The target was a bacterial RidA family protein.

Target sequence: MKKVIAAPKAPAPKGAYSQGVVAAAPQLYVSAQGPIDPETGAVVGETFAGQLERALLNVQAVVEAAGATLADVVKVTVFLADWSYFPEMDEIYGRFFPQPYPARTPVKMDIPMGLVMVDAVVALP

Starting nanobody sequence: QVQLQESGGGLVQPGGSLRLSCAASGTILSRHSNGWYRQAPGKERELVASILRQGGLYYAESVEGRFTISRDNVKNTLYLQMNSLKPEDTAMYYCRDYGTESWGQGTQVTVSS

Structure prediction before any mutation:
């Protein structure tokens, strides 16, 4: 059970995220998923978009293996190799997660394989 | 069919200003995130500025404080106001609509003394 918080005294969201999410349920913690093809073990493609889609599909697979859906995700951390990927990330991310959106933290860091990683916290149904 | 048409480029002296426009048809820019990219000769195309669907703004470090991105939703047009232009800003500038993965054909900006 997921409740979105919209605080008028904090900045309104300027992208595909909620200011906060309250949940009271057992939690699944999804390890950061990179853009790794689960069958070959290789990084998928060269484009940021293709890599992000693969990483998100890997998160989705873990969420579904736990009997949940992307609607049950309450927090996401997105790791980016460079801030210039943020607008493309926000567009693809916003089509991938249903509204209401999870809370989200973007982070820039050196990524050992690929351009992006994604982790998640899920409130199990 | 999506069409993005840039205009407003030209030759300008260092310190000068230009305003680029990107008129869109076949898509509604405000339903997606949009951005300006540039490509100098021999270099890869790089993101300059973007406006997210929900209004968030991003600027490359090299242009922050000098360039301003904006969107007129009535005219379905994306703008880039470029102030305090430097020779390093010389490039072909392209408009992009992320939702349709569409690019314009570009407009040349040349900054030289």
């Amino acid at each position: 059970m997921k409740k979105v918080i919209a605080a008028p005294k904090a900045p309104a969201p300027k992208g595909a995220y909620s200011q906060g999410v309250v949940a009271a349920a057992p939690q699944l913690y999804v390890s950061a998923q990179g853009p790794i093809d689960p069958e070959t073990g290789a990084v998928v493609g060269e484009t940021f978009a293709g890599q992000l889609e693969r990483a998100l599909l890997n998160v989705q697979a873990v969420v579904e293996a736990a009997g949940a859906t992307l609607a049950d995700v309450v927090k996401v951390t997105v790791f980016l190799a460079d801030w210039s990927y943020f607008p493309e990330m926000d567009e693809i991310y916003g089509r991938f997660f249903p509204q209401p959106y999870p809370a989200r933290t973007p982070v820039k860091m050196d990524i050992p394989m690929g351009l992006v990683m994604v982790d998640a916290v899920v409130a199990l149904p | 069919q999506v069409q993005l048409q840039e205009s407003g480029g030209g030759l300008v002296q260092p310190g000068g200003s230009l305003r680029l426009s990107c008129a869109a048809s076949g898509t509604i820019l405000s339903r997606h995130s949009n951005g300006w990219y540039r490509q100098a000769p021999g270099k890869e195309r790089e993101l300059v500025a973007s406006i997210l669907r929900q209004g968030g703004l991003y600027y490359a470090e090299s242009v922050e404080g000098r360039f301003t991105i904006s969107r007129d939703n009535v005219k379905n047009t994306l703008y880039l106001q470029m102030n305090s232009l430097k020779p390093e800003d010389t490039a072909m500038y392209y408009c992009r609509d992320y939702g349709t993965e569409s690019w314009g054909q570009g407009t040349q900006v040349t900054v030289s003394s």

All structures and effects on binding reported here were computed, and none was measured at the bench.

## Design 1: R53W and G56D

The starting nanobody, which had no reliably modelled contacts, received R53W and G56D in CDR2. Predicted affinity decreased. Neither molecule could be placed on the target with confidence, so the difference had no structural explanation.

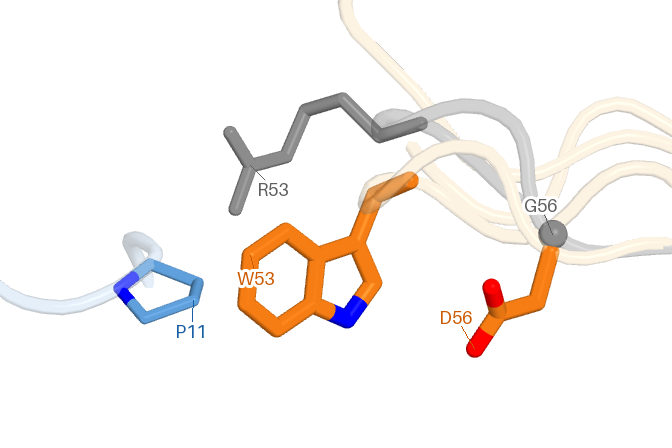
R53W and G56D near target P11, with old side chains gray, new ones orange and target residues blue. These views use one predicted model apiece and draw its polar contacts as dashes; the text goes by what most predictions agree on, which may be fewer bonds.

## Design 2: S33N and G99A

The starting sequence next received S33N in CDR1 and G99A in CDR3. This design was predicted to bind far more tightly and became the best design so far. Binder N33 hydrogen-bonded to target D90 and the P87 backbone, and met target E91 through both packing and a hydrogen bond from its own backbone. Binder A99 also rested against E91. Asparagine's longer reach and alanine's methyl group plausibly anchored the nanobody on this helix, although their contributions could not be separated.

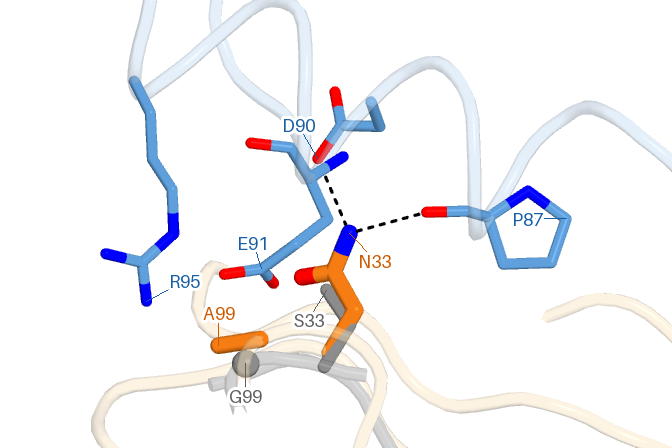
S33N and G99A beside target P87, D90, E91 and R95.

## Design 3: N33T and Y98W

N33T altered the new hydrogen-bonding residue, and Y98W enlarged a CDR3 ring lying against target P87, E88 and E91. Predicted affinity fell sharply relative to design 2. No credible complex remained, perhaps because threonine was too short or tryptophan too bulky.

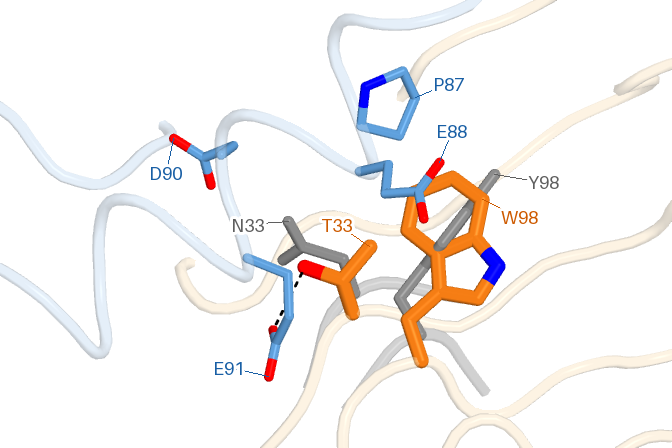
N33T and Y98W beside target P87, E88, D90 and E91.

## Design 4: L52N and G55N

In CDR2, L52N replaced a leucine touching target F86, P87 and D90, and G55N a glycine grazing target K14. The pair was expected to reduce affinity greatly. The binding mode became uncertain, possibly because a polar amide suited the nonpolar F86 and P87 poorly.

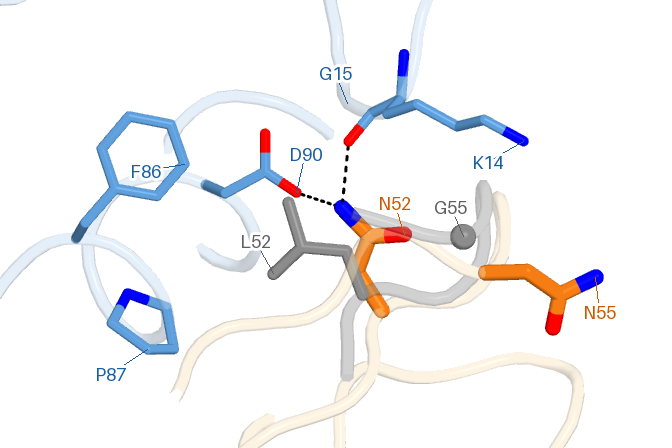
L52N and G55N with target K14, F86, P87 and D90.

## Design 5: S50D and R96Y

S50D changed a serine resting on target P87, while R96Y replaced an arginine salt-bridged to target E88. Much weaker binding was predicted, with no dependable placement. Either a carboxylate beside proline or the missing salt bridge could have been responsible.

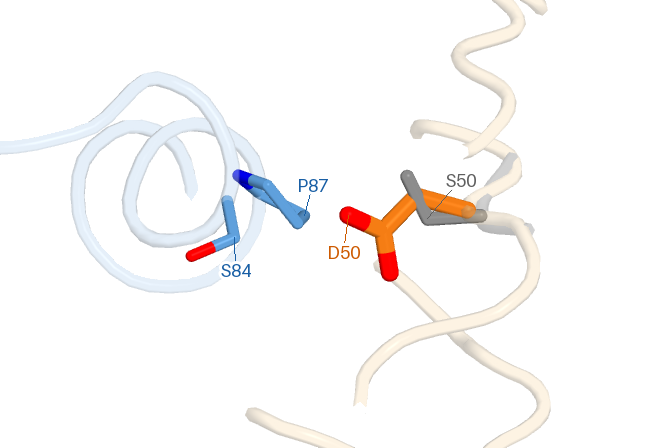
S50D near target S84 and P87.

## Design 6: Y58R and Y98D

Y58R and Y98D exchanged two tyrosines for charged residues. The first had contacted target W83, the second P87, E88 and E91. The combination was predicted to be very harmful and left the interface undefined. Aspartate probably sacrificed ring packing while repelling both target glutamates.

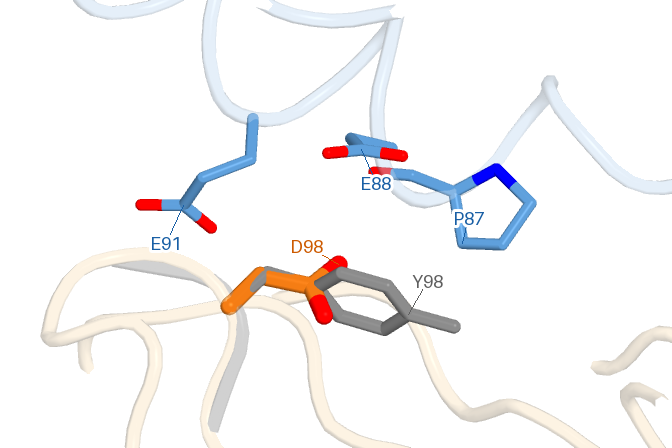
Y98D near target P87, E88 and E91.

## Design 7: N33R and S50M

N33R and S50M lengthened two side chains that met target P87, the asparagine also bonding to D90 and E91. Predicted affinity decreased steeply, and no convincing orientation emerged. Although arginine complemented the helix's negative charge, there may have been too little room for the longer residues.

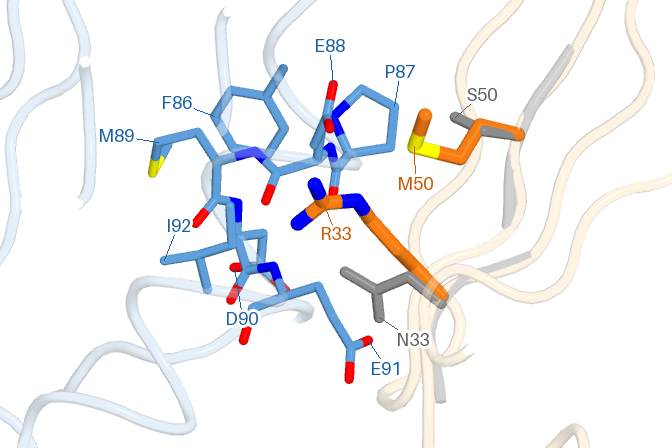
N33R and S50M along target residues F86 to I92.

## Design 8: N33K and Q54N

N33K put lysine at the same helix contact, and Q54N shortened a glutamine lying against the target loop at K14 and G15. The design was predicted to bind far more weakly. Its contacts were unresolved, but lysine, unlike asparagine, cannot accept side-chain hydrogen bonds and may have fitted poorly.

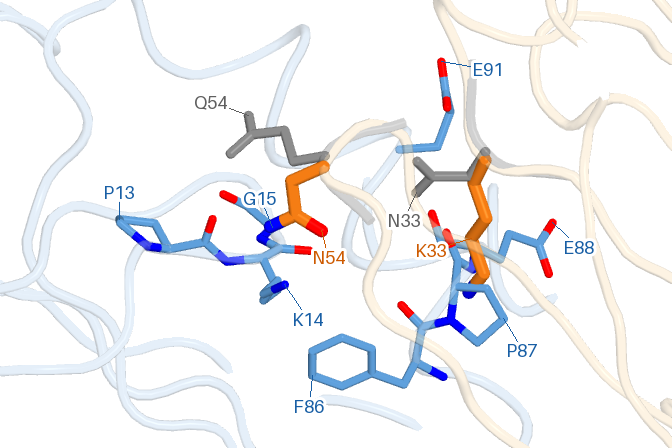
N33K and Q54N with target K14, G15, P87 and E91.

## Design 9: N33K and R96S

Here N33K accompanied R96S, altering the binder's partners for target P87, D90 and E91 and for E88, respectively. A large reduction in affinity was expected. The complex was again poorly defined, consistent with a cost from the shared lysine.

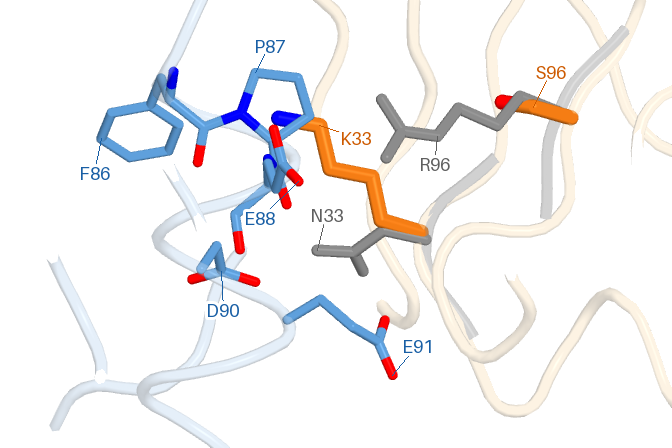
N33K and R96S with target P87, E88, D90 and E91.

## Design 10: G56K and Y98F

G56K replaced a glycine whose backbone hydrogen-bonded to that of target K14, and Y98F removed the hydroxyl from the ring on target P87, E88 and E91. Predicted affinity decreased. The nanobody shifted, with F98 keeping those contacts and its backbone bonding to target R95, while binder Y37 engaged E88. However, K56 made no stable contact, and binder R53 lost its hydrogen bond to target Y101. These losses, with reduced packing by binder L47 and L52, apparently outweighed the gains.

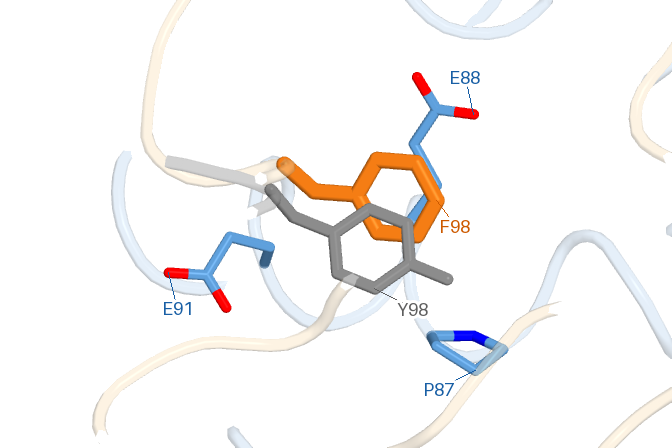
Y98F beside target P87, E88 and E91.

## Design 11: L52H and Q54S

L52H changed the leucine on target F86, P87 and D90, and Q54S the glutamine on K14 and G15. The mutations were predicted to be harmful. In a shifted complex, H52 retained leucine's partners and added a hydrogen bond to D90, but S54 no longer reached G15. Binder L47 and R53 also lost their contacts with target P87 and Y101, suggesting that new hydrogen bonds did not compensate for the displacement.

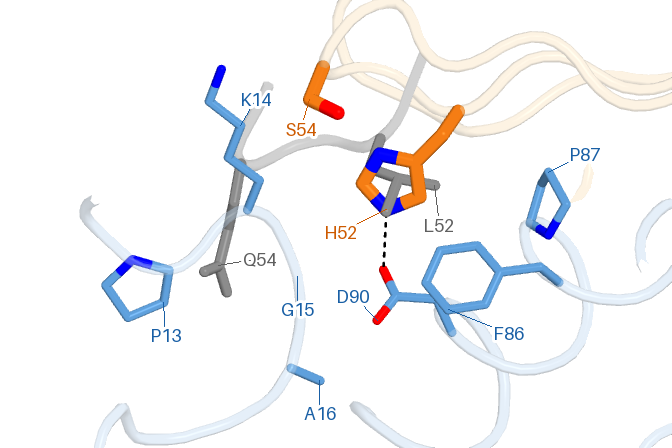
L52H and Q54S with target K14, G15, F86, P87 and D90.

## Design 12: G55S and Y98D

G55S modified the glycine that brushed target K14, and Y98D again removed the ring covering target P87, E88 and E91. Predicted affinity dropped markedly, and the nanobody could not be positioned reliably. As in design 6, an acid facing two glutamates was the likely cause.

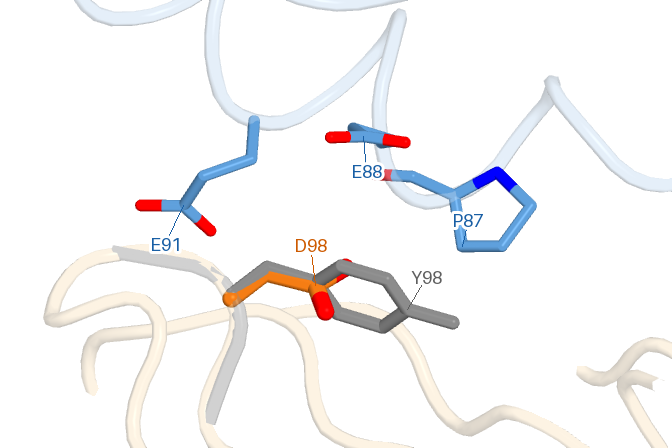
Y98D with target P87, E88 and E91.

## Design 13: R31S and R96Y

R31S removed a CDR1 arginine with no persistent target contact, and R96Y removed the one paired with target E88. The pair was expected to enhance affinity, and this replaced design 2 as the best design so far. Neither new residue contacted the target steadily, leaving the gain unexplained. The salt bridge was evidently dispensable, which made S50D the likelier liability in design 5.

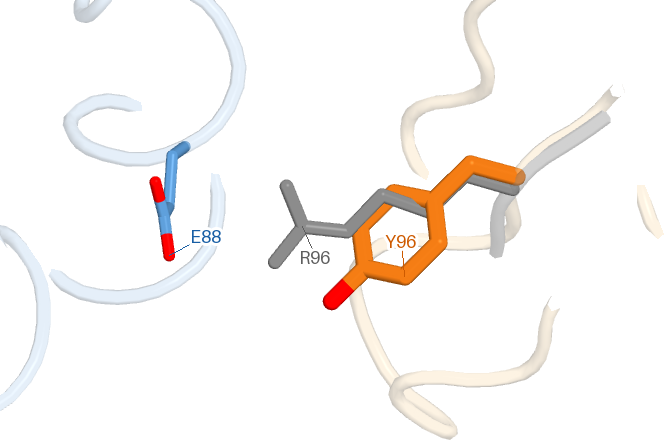
R96Y near target E88.

## Design 14: N33S and R53K

N33S restored serine opposite target P87, D90 and E91, while R53K replaced the arginine hydrogen-bonded to target Y101. Binding was predicted to be much weaker than for design 13. No trustworthy interface was obtained, and either shorter side chain may have failed to reach its partners.

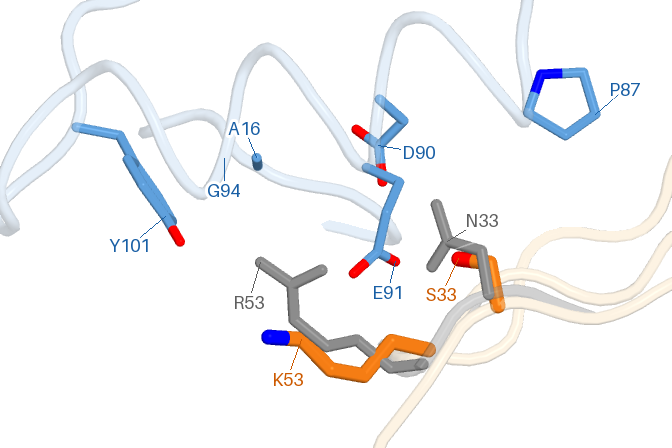
N33S and R53K with target P87, D90, E91 and Y101.

## Design 15: S50Y and L52I

S50Y enlarged the serine on target P87, and L52I reshaped the leucine on F86, P87 and D90. Predicted affinity decreased greatly. Y50 lay against target W83, S84 and P87 and bonded to the W83 backbone, but I52 kept only F86, and binder N33 lost its hold on E91. The large ring may have caused the accompanying shift in orientation.

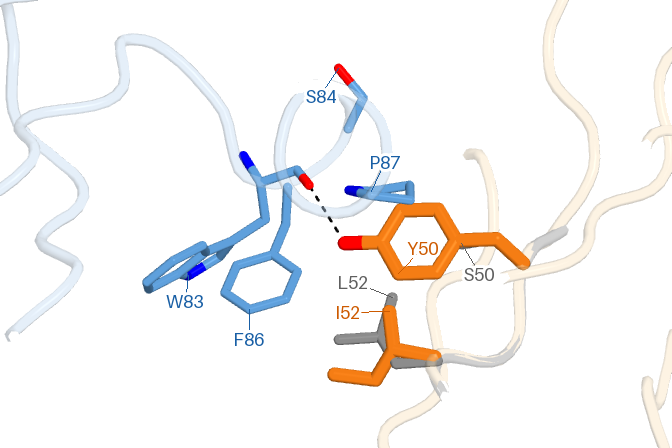
S50Y and L52I with target W83, S84, F86 and P87.

## Design 16: G55E and Y58G

G55E added an acid where glycine skimmed target K14, and Y58G removed the ring touching target W83. This design was predicted to bind more tightly and became the best design so far. E55 remained only marginally in contact with K14, G58 had no stable partner, and binder L52 left target F86. The contacts did not explain the gain, although longer-range attraction between E55 and K14 might have contributed.

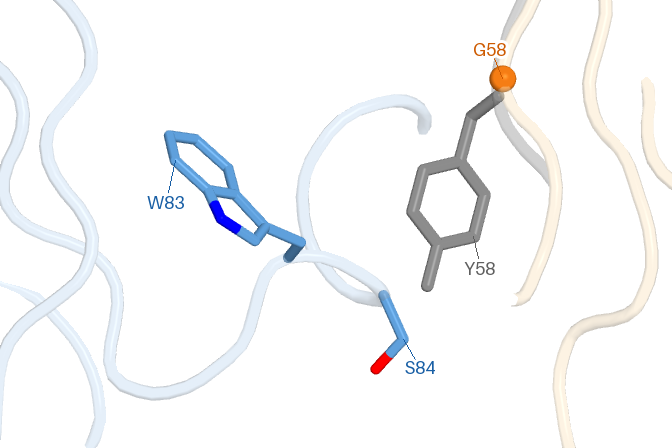
Y58G near target W83 and S84.

## Design 17: S30G and N33S

S30G changed a CDR1 residue without a steady partner, and N33S shortened the contact with target P87, D90 and E91. Against design 16, the pair was predicted to be very harmful. The binding mode was no longer clear, most plausibly because asparagine's hydrogen bonds were lost.

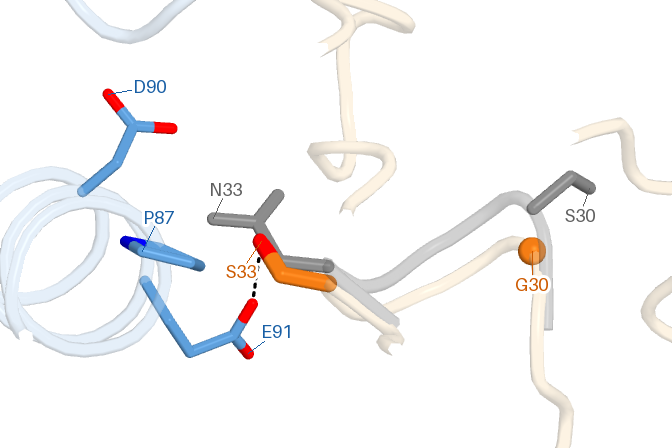
S30G and N33S with target P87, D90 and E91.

## Design 18: L52S and E55D

L52S shrank the leucine on target P87 and D90, and E55D shortened the acid near target K14. A steep decrease in affinity was predicted, without a well-defined complex. As in design 4, a small polar residue probably could not reproduce leucine's packing.

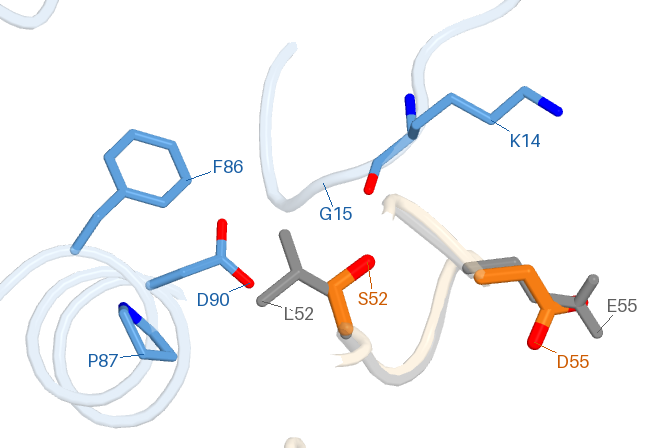
L52S and E55D with target K14, P87 and D90.

## Design 19: Q54L and G56R

Q54L replaced a glutamine that touched target K14 and G15 and now bonded to the G15 backbone. G56R replaced the glycine bonded to the K14 backbone. Together they were expected to reduce affinity substantially. Placement became unreliable, perhaps because leucine lacked a hydrogen-bonding side chain and arginine restricted the backbone.

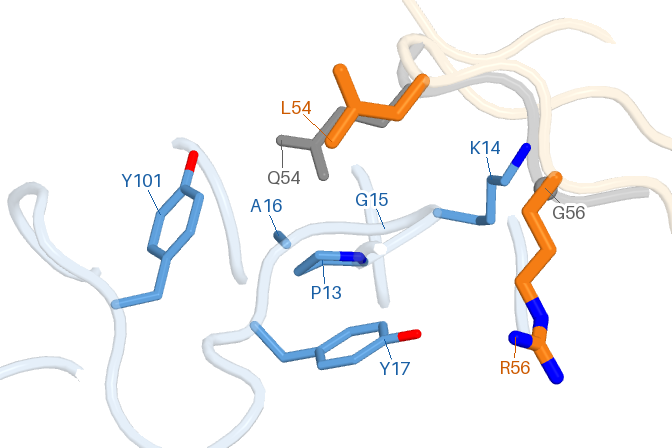
Q54L and G56R with target P13 to Y17 and Y101.

## The resulting nanobody

Design 16 was the best overall, carrying R31S, S33N, G55E, Y58G, R96Y and G99A. It had a confidently modelled interface and was predicted to bind far more tightly than the starting nanobody.

Final sequence: QVQLQESGGGLVQPGGSLRLSCAASGTILSSHNNGWYRQAPGKERELVASILRQEGLGYAESVEGRFTISRDNVKNTLYLQMNSLKPEDTAMYYCYDYATESWGQGTQVTVSS

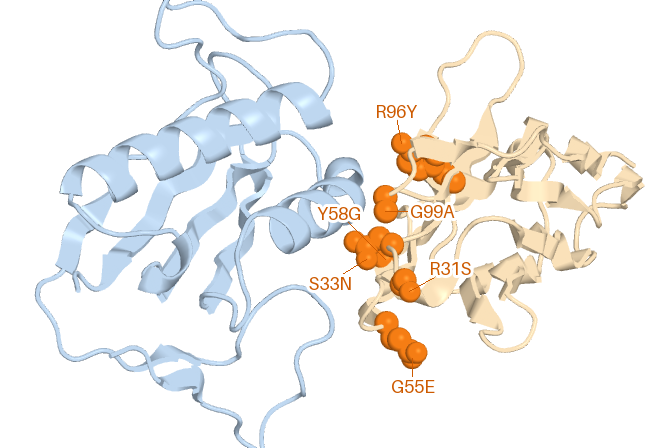
The final complex, with the target pale blue, the binder pale orange and mutated side chains as orange spheres.

The predictions favored a binder spanning the target's helix around P87 to E91 and its loop at K14 and G15. On the helix, they favored asparagine at binder position 33 for hydrogen bonding, an aromatic ring of tyrosine's size at 98, leucine at 52 and a small serine at 50, supported by L47 and A99. On the target's loops, they favored binder Q54 and G56 for bonds to the backbone, and R53 for reaching Y101.

Because mutations came in pairs, these individual preferences remained inferences. The predictions argued against replacing binder N33, placing acids at 50 or 98, adding bulk at 50 or 56, and putting small polar residues at 52. They also disfavored extra contacts gained by displacing the nanobody from those it already held.